Engineer: An arginine on one of the target's helices faces another arginine on our 79-residue minibinder, like charge against like. The target is ribosome-binding factor A from Hyphomicrobiales.

Target sequence: MSRQHHNGGEPSQRMLRVAELVRQVMSELLARGDINDPILTSHVISVPQVRMSPDLKLATIYVMPLGGKDVKEVVQALESHKKYLRGEISQKINMKFAPEIRFRADEAFQQGARIDEILNSDKVKRDTAQPDDEADPSA

Starting binder: DESEEEKIIRKLLRKAYKILKENGLSEKSLETFEEKSKKIIRYVRKSSEKGMTEEEKEEIIKFVKLVLENFLRTALAQQ

This is the structural model for those sequences.
């Protein structure tokens, strides 16, 4: 593989850590449902990815609503609350300057193969026997 | 009365919870996962009342898998 085109686009360790912190905070905020917005409260929203700009001044927050419907409406609702959300993120990540945020729909749903292995492993099957798991054919 | 779709999704969420706990996810993050799980179950109940298509069921399963992966990355970051 040649080394052309491999410029300074690689994510630094700091970029990755900040992106992960932003992702965790956004996931918490959306799970709690503290935003008084009927679109946001009526949808279950996942945050699969956050990407930081190299200068750490912009966080692109990728979202995916359950069901894959109303994606544009959810993104627009999140954008309308960006000032509040930026403030919440700022408090939790302890950066001198909070990054600007923007929301985008997650276009690449590429998970699955590894997670399927985890869910179907012999260890998981053994560990997920629930007290009320009616796996009996009569159940 | 719990629908068959709800039973399937609830079982999947229980599996996910156990995986996350065993992978060292913090108690705070486990609470966040439980809140999201409750929202997923409410969505499933609402969708089942209208009659859930196979496509809708697959979308919910994919979403639960996405949520599990997201929280596994959180657990890794907490180590």
């Amino acid at each position: 593989m040649s080394r052309q085109h491999h410029n300074g686009g690689e994510p630094s360790q700091r970029m990755l850590r900040v992106a992960e912190l932003v992702r965790q905070v956004m996931s918490e905020l959306l799970a709690r449902g503290d935003i008084n917005d009927p679109i946001l409260t009526s949808h279950v929203i996942s945050v699969p990815q956050v990407r930081m700009s190299p200068d750490l001044k912009l966080a692109t927050i990728y979202v995916m609503p359950l069901g894959g419907k109303d994606v544009k409406e959810v993104v627009q609702a999140l954008e309308s609350h960006k000032k509040y959300l930026r403030g919440e993120i700022s408090q939790k990540i302890n950066m001198k300057f909070a990054p600007e945020i923007r929301f985008r729909a997650d276009e690449a749903f590429q998970q699955g193969a590894r997670i399927d292995e985890i869910l179907n492993s012999d260890k998981v099957k053994r560990d997920t026997a629930q007290p009320d798991d009616e796996a009996d054919p009569s159940a | 009365d719990e629908s068959e779709e709800e039973k399937i999704i609830r079982k999947l969420l229980r599996k996910a919870y156990k995986i996350l706990k065993e992978n060292g996810l913090s108690e705070k993050s486990l609470e966040t996962f439980e809140e999201k799980s409750k929202k997923i179950i409410r969505y499933v109940r609402k969708s089942s009342e209208k009659g859930m298509t196979e496509e809708e069921k697959e979308e919910i399963i994919k979403f639960v898998k996405l949520v599990l992966e997201n929280f596994l990355r959180t657990a890794l970051a907490q180590q």

How does the rest fit?

Analyst: Every structure and binding outcome here is predicted, not measured. Those arginines are the target's Arg23 and the binder's Arg73. The binder's first helix rests on the target's Ile118 and Leu119, its second runs past Ala31 and Val44, and its third covers Pro48, Met64, Phe109 and Ile115. Each mutant is compared with the parent sequence, the best design so far.

Engineer: What does Glu69Ala do to the binder's affinity for the target?

Analyst: It lowers the predicted affinity. Glu69, in the third helix, packs against the target's Gln111, whereas alanine meets Ile115, and the binder's Leu68 loses its own contact with Ile115. The small methyl group may not repay those losses.

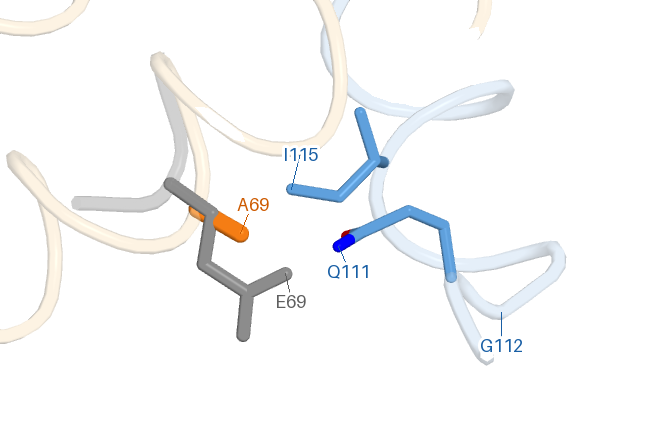
Glu69Ala beside the target's Gln111 and Ile115, with the old side chain gray, the new one orange and target residues blue. The close-ups each come from a single predicted structure, whose polar contacts are dashed; the discussion ignores those that don't recur across predictions.

Engineer: Does Lys36Leu + Lys39Arg + Ile40Leu make this a better binder?

Analyst: No, a worse one, as modelled. In the second helix, Leu36 cannot keep lysine's hydrogen bond to the target's Ile45 backbone. Arg39 moves its backbone bonds from the target's Leu30 and Ala31 to Leu40, Thr41 and His43. The binder's Leu40 only grazes the target's Leu66, where isoleucine packs. Any of these could be responsible.

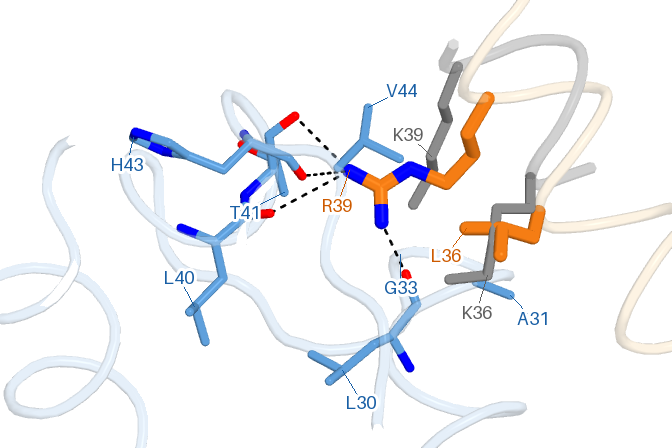
Lys39Arg and Lys36Leu near the target's Leu30, Ala31, His43 and Val44.

Engineer: Comment on whether Lys39Tyr + Ile40Gln + Tyr43Val favours or disfavours binding.

Analyst: It strongly disfavours predicted binding, and no reliable bound arrangement emerges. In the parent, Lys39 bonds to the target's backbone while Ile40 and Tyr43 cover the target's Leu66. Disturbing both patches together may be too much.

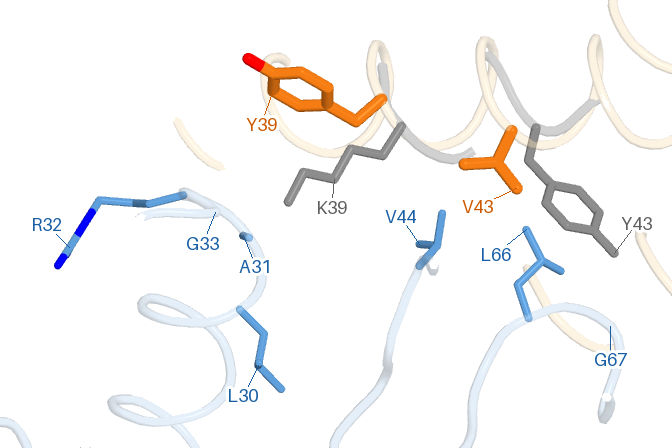
Lys39Tyr and Tyr43Val laid onto the earlier design's pose, near the target's Ala31, Val44 and Leu66.

Engineer: What does Arg73Asp do to affinity?

Analyst: Nothing meaningful; predicted affinity holds steady. Aspartate removes the like-charge pairing with the target's Arg23 and forms a salt bridge with its Arg114. It also gives up packing on Arg23 and a hydrogen bond to the target's Pro48 backbone, so gains and losses may cancel.

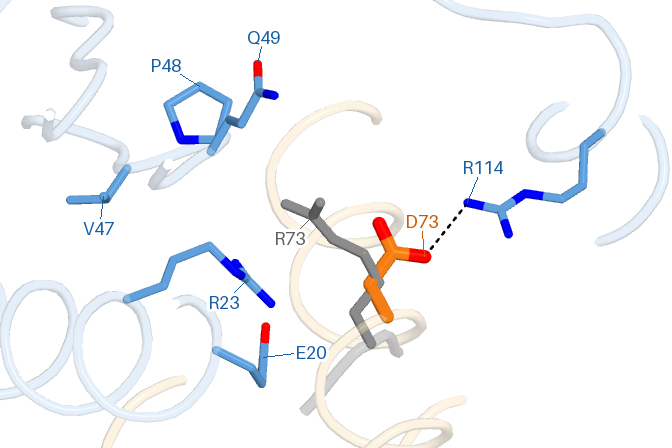
Arg73Asp among the target's Arg23, Pro48 and Arg114.

Engineer: Does Ser29Gly + Glu69Lys + Asn70Asp improve the binder?

Analyst: No, it is predicted to be far worse. Asp70 trades a hydrogen bond with the target's Ser46 for one with Ser27 and a salt bridge with Arg23. Lys69 shifts from the target's Gln111 to Ile115. Position 29 has no lasting contact either way, though glycine can loosen a helix. The contacts alone don't explain so large a drop.

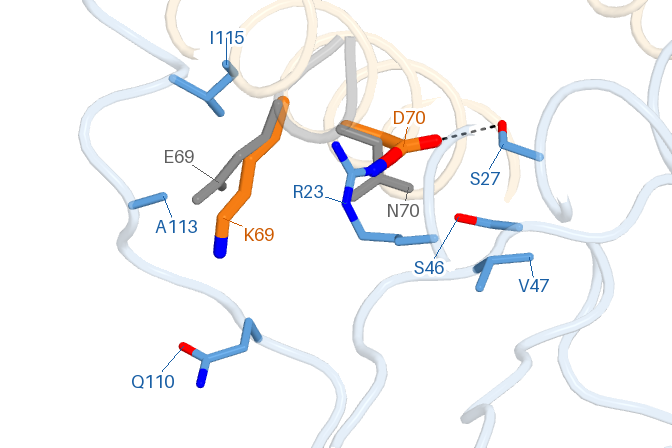
Asn70Asp and Glu69Lys near the target's Arg23, Ser27, Ser46 and Ile115.

Engineer: Does Glu35Leu favour or disfavour binding?

Analyst: It strongly favours binding in the prediction and becomes the parent sequence. Glu35, in the second helix, scarcely reaches the target's Ala31, while leucine packs against both Ala31 and Arg32. A methyl group and an arginine's hydrocarbon stem probably suit a nonpolar neighbour better than a carboxylate. The gain comes despite the binder's Asn70 losing its bond to the target's Ser46.

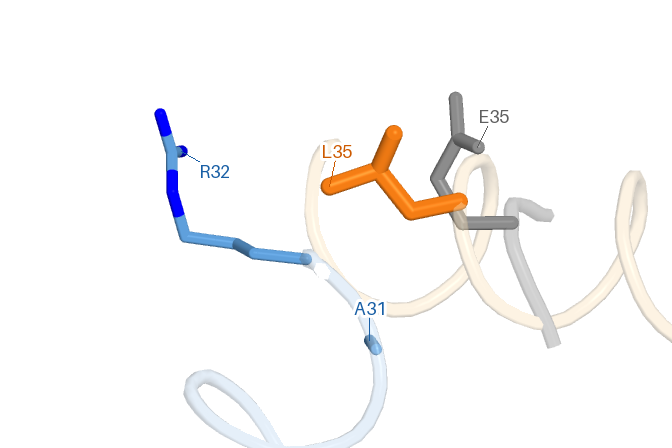
Glu35Leu against the target's Ala31 and Arg32.

Engineer: What happens to affinity with Phe63Asn + Leu66Gln + Ala77Ser?

Analyst: Predicted affinity falls sharply, and the binder shifts position. Phe63 spans the target's Val44, Ser46, Pro65 and Leu66; asparagine keeps only the last. Gln66 just brushes the target's Phe109, where leucine packs on Pro48, Met64 and Phe109. Ser77 leaves the target's Glu20. Making this much of the third helix polar probably strips away important packing.

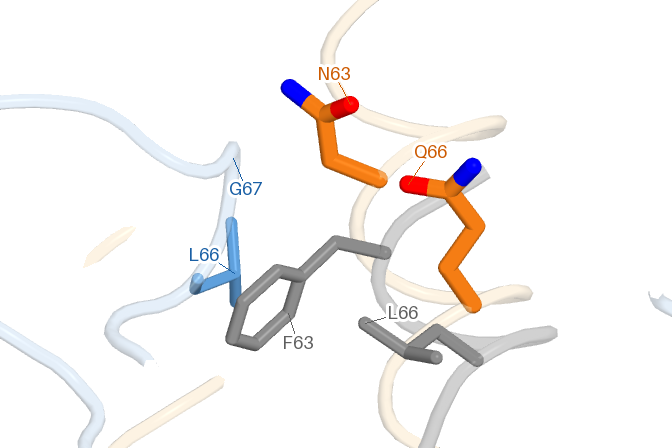
Phe63Asn and Leu66Gln near the target's Leu66 and Gly67, with the old binder laid onto the new pose.

Engineer: Does Lys36Leu + Phe63Met + Arg73Lys make a better binder?

Analyst: No, a much worse one by prediction. Met63 reaches the target's Met64 but loses Val44 and Pro65, so a flexible chain may substitute poorly for a flat ring. Leu36 and Lys73 also lose backbone bonds, to the target's Ile45 and Pro48 respectively, which leaves the blame unassigned.

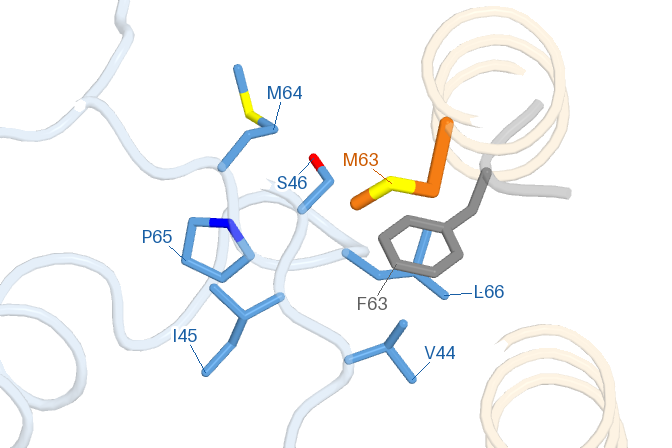
Phe63Met among the target's Val44, Ser46, Met64, Pro65 and Leu66.

Engineer: Comment on Lys39Arg + Tyr43Phe + Lys62Thr.

Analyst: It disfavours modelled binding. Phe43 keeps tyrosine's contact with the target's Leu66, and Thr62 adds packing on Phe109 and Gln111. Arg39 again swaps the backbone bond at the target's Leu30 for others around His43. Its presence in both weakened mutants is suggestive, but it is never tested alone.

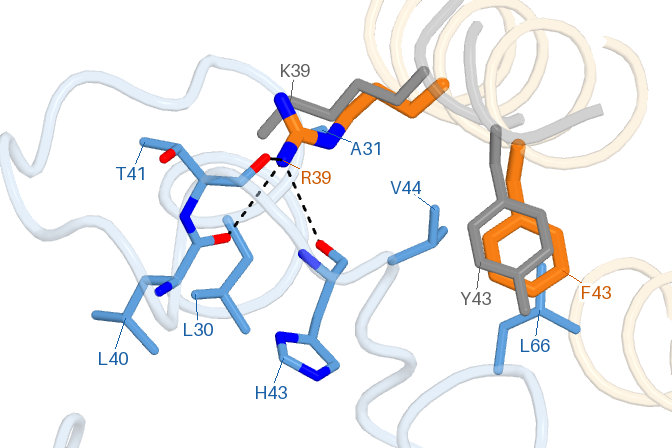
Lys39Arg and Tyr43Phe near the target's Leu30, His43, Val44 and Leu66.

Engineer: What does Lys62Met do to affinity?

Analyst: It lowers it, according to the prediction. Lys62, in the third helix, has no persistent target contact, and methionine only skims the target's Phe109. Meanwhile the binder's Thr74 loses a hydrogen bond to the target's Glu20. The new nonpolar group seems to gain little burial, though the cause of the drop is unclear.

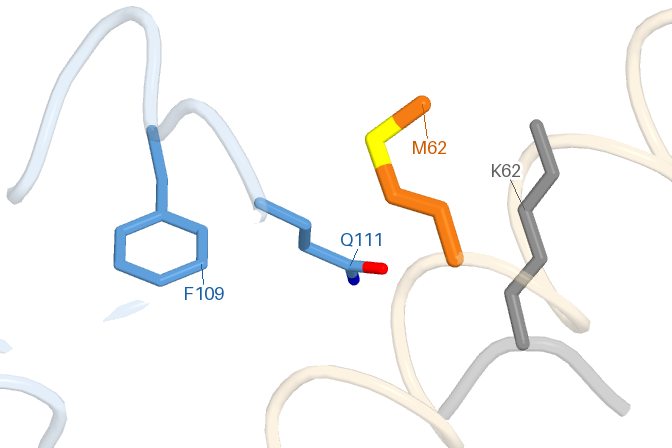
Lys62Met near the target's Phe109 and Gln111.

Engineer: Is the binder better with Lys39Tyr alone?

Analyst: No, it is computed to be far worse. Tyrosine still packs on the target's Ala31 and Val44, but bonds to the backbone of Ala31 and Arg32 instead of Leu30. The binder's Leu66 also loses the target's Phe109. Lysine's slender chain and charged tip likely fit this spot better than a rigid ring.

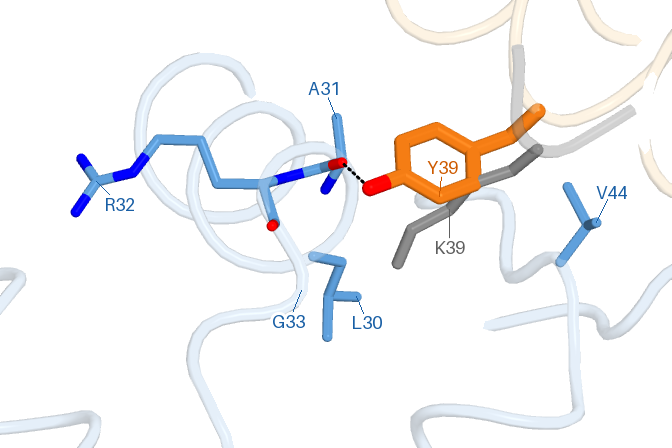
Lys39Tyr beside the target's Leu30, Ala31, Arg32 and Val44.

Engineer: Does Lys65Arg + Leu66Asn + Asn70Ile favour or disfavour binding?

Analyst: It disfavours predicted binding. Lys65 forms a salt bridge with the target's Asp116 and packs on Leu119; arginine holds neither, despite its identical charge. Asn66 keeps only the target's Met64, while Ile70 gives up a bond to Arg23 and takes over packing on Pro48.

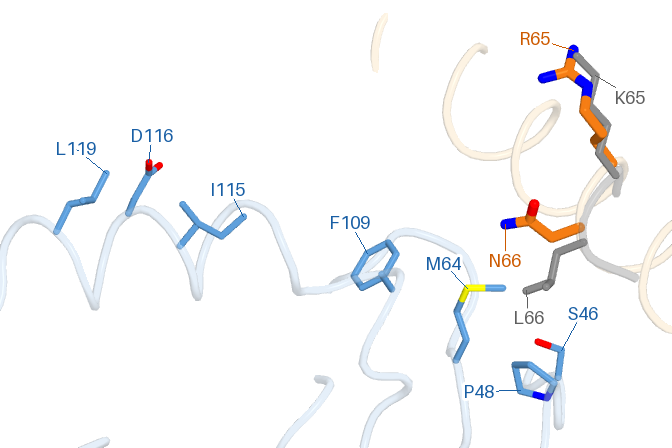
Leu66Asn and Lys65Arg near the target's Met64, Phe109, Asp116 and Leu119.

Engineer: And what does Glu59Gln + Leu66Asn + Asn70Ile do to affinity?

Analyst: It raises predicted affinity, and this mutant becomes the parent. Asn66 packs on the target's Met64 and Phe109, and Ile70 on Pro48 and Phe109, so the nonpolar cover effectively moves one helical turn along. Gln59, like glutamate, only brushes the target's Leu66. The previous mutant shares the substitutions at 66 and 70, so keeping Lys65 plausibly matters, although Gln59 may contribute.

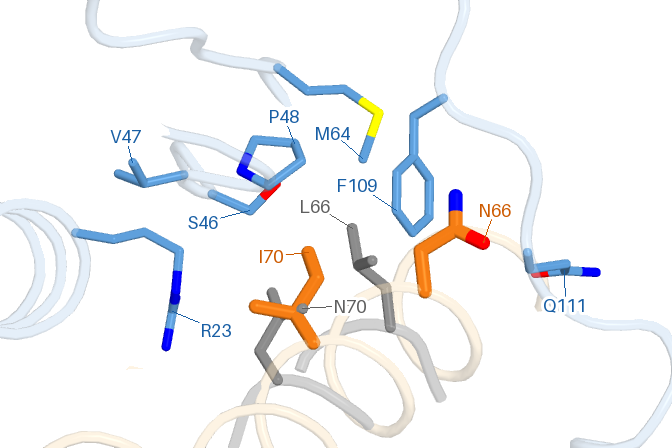
Leu66Asn and Asn70Ile near the target's Pro48, Met64 and Phe109.

Engineer: Does Lys15Leu + Glu22Ala + Thr32Arg improve the binder?

Analyst: No, it is predicted to be far worse, with no dependable placement on the target. In the parent's first helix, Lys15 packs on the target's Leu119 and bonds to its backbone, a bond leucine's side chain cannot make. Glu22 has no stable contact, and Thr32 packs on the target's Glu28. The cause cannot be singled out.

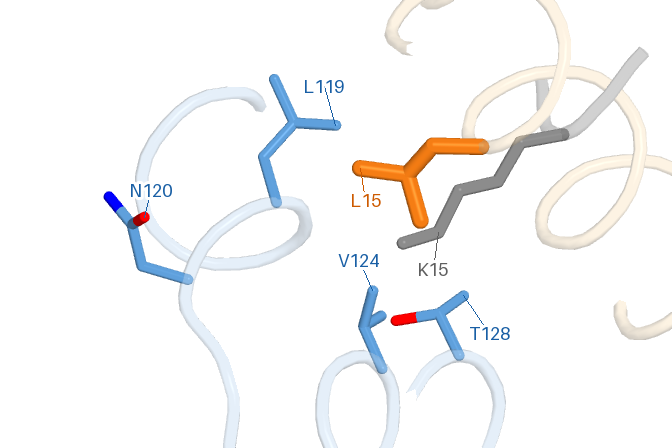
Lys15Leu near the target's Leu119, Asn120 and Val124.

Engineer: Comment on Lys36Gln + Tyr43Lys + Thr74Asn.

Analyst: It heavily disfavours computed binding. Gln36 preserves the bond to the target's Ile45 backbone. Lys43 still meets the target's Leu66, but replaces a ring with a charged chain beside that nonpolar residue. Asn74 packs on the target's Glu20 and Arg23 without threonine's hydrogen bond to Arg23. Those latter two substitutions look the likelier causes.

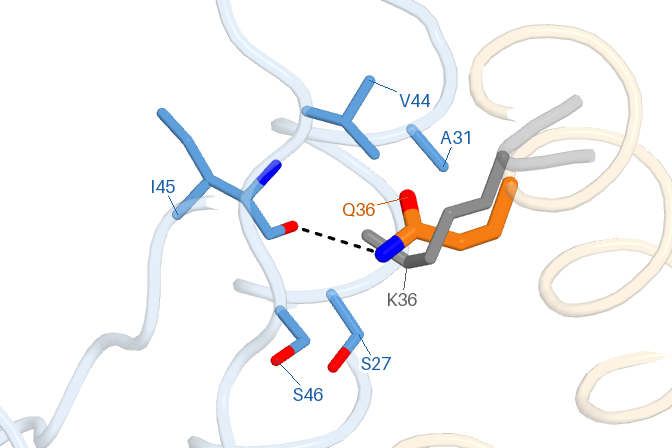
Lys36Gln near the target's Val44, Ile45 and Ser46.

Engineer: What does Lys28Arg + Leu68Tyr + Leu72His do to affinity?

Analyst: It lowers predicted affinity greatly. Arg28 keeps lysine's salt bridge with the target's Glu28. Tyr68 loses leucine's packing on the target's Ile115 and Leu119, and His72 loses a light touch on Ile115 and Ile118. The binder's Lys15 and Ile19 lose contacts with the same target helix, suggesting that these bulkier, more polar rings disrupt the nonpolar patch.

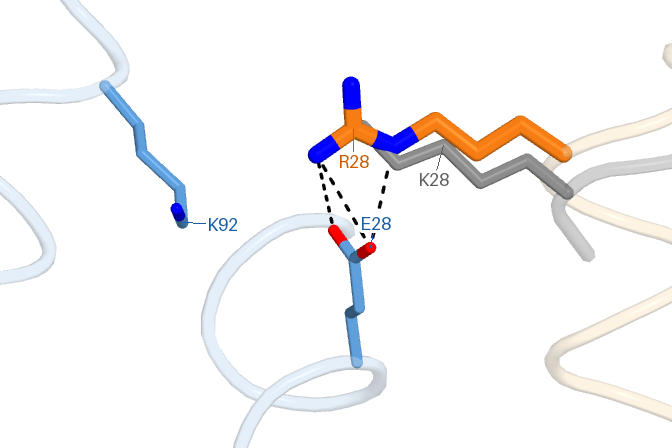
Lys28Arg beside the target's Glu28 and Lys92.

Engineer: Does Lys28His make a better binder?

Analyst: No, it is no different in the prediction. Histidine replaces the salt bridge to the target's Glu28 with a hydrogen bond and packing, and removes the like-charge pairing with its Lys92. That looks like an even trade.

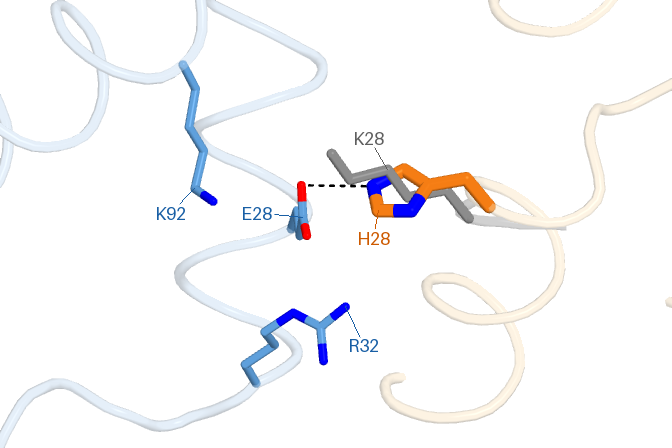
Lys28His near the target's Glu28, Arg32 and Lys92.

Engineer: Does Lys36Thr + Glu69Ala + Ala77Met favour or disfavour binding?

Analyst: It favours predicted binding and becomes the parent. Thr36 gives up the bond to the target's Ile45 backbone. Ala69 keeps the target's Ile115 but loses Gln111 and Gly112. Met77 packs on the target's Glu20, as alanine does, perhaps more extensively. Elsewhere, the binder's Arg73 regains its bond to the target's Pro48 backbone. These contacts don't clearly explain the gain. Glu69Ala alone weakens the starting design, so its effect either depends on context or is outweighed here.

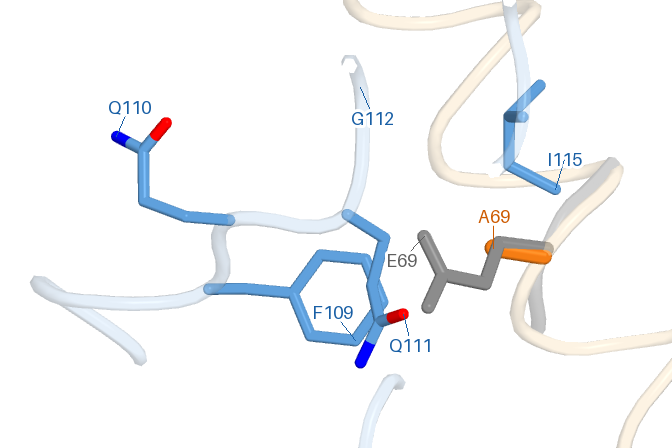
Glu69Ala near the target's Gln111, Gly112 and Ile115.

Engineer: Which design comes out best overall?

Analyst: That one, carrying Glu35Leu + Lys36Thr + Glu59Gln + Leu66Asn + Glu69Ala + Asn70Ile + Ala77Met. It is predicted to bind far better than the start, with a confidently modelled interface.

Final binder: DESEEEKIIRKLLRKAYKILKENGLSEKSLETFELTSKKIIRYVRKSSEKGMTEEEKEQIIKFVKNVLAIFLRTALMQQ

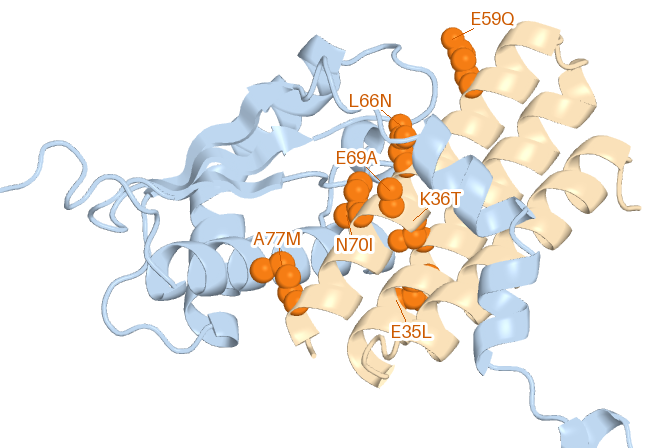
The final complex, with the target pale blue, the binder pale orange and side chains that differ from the start as orange spheres.

Engineer: So what does this target want from a binder?

Analyst: The predictions favour nonpolar packing framed by well-placed lysines. The clearest single-substitution evidence supports leucine at binder position 35, against the target's Ala31 and Arg32, and lysine rather than tyrosine at 39, bonding to the target's Leu30 backbone.

Combined substitutions suggest keeping the binder's aromatic Phe63 and Tyr43 over the target's Val44 and Leu66, and its Leu68 against Ile115 and Leu119. The target's Pro48 and Phe109 seem to want an aliphatic partner, supplied from binder position 66 or 70. The binder's Lys15, Lys65 and Thr74 appear worth keeping for their polar contacts with the target's Leu119 backbone, Asp116 and Arg23, respectively.

The predictions argue against methionine at binder position 62 and, less directly, against arginine at 39 or 65 and bulky rings at 68 and 72. Positions 28 and 73 tolerate the single substitutions tried, but relieving their like-charge pairings brings no predicted gain.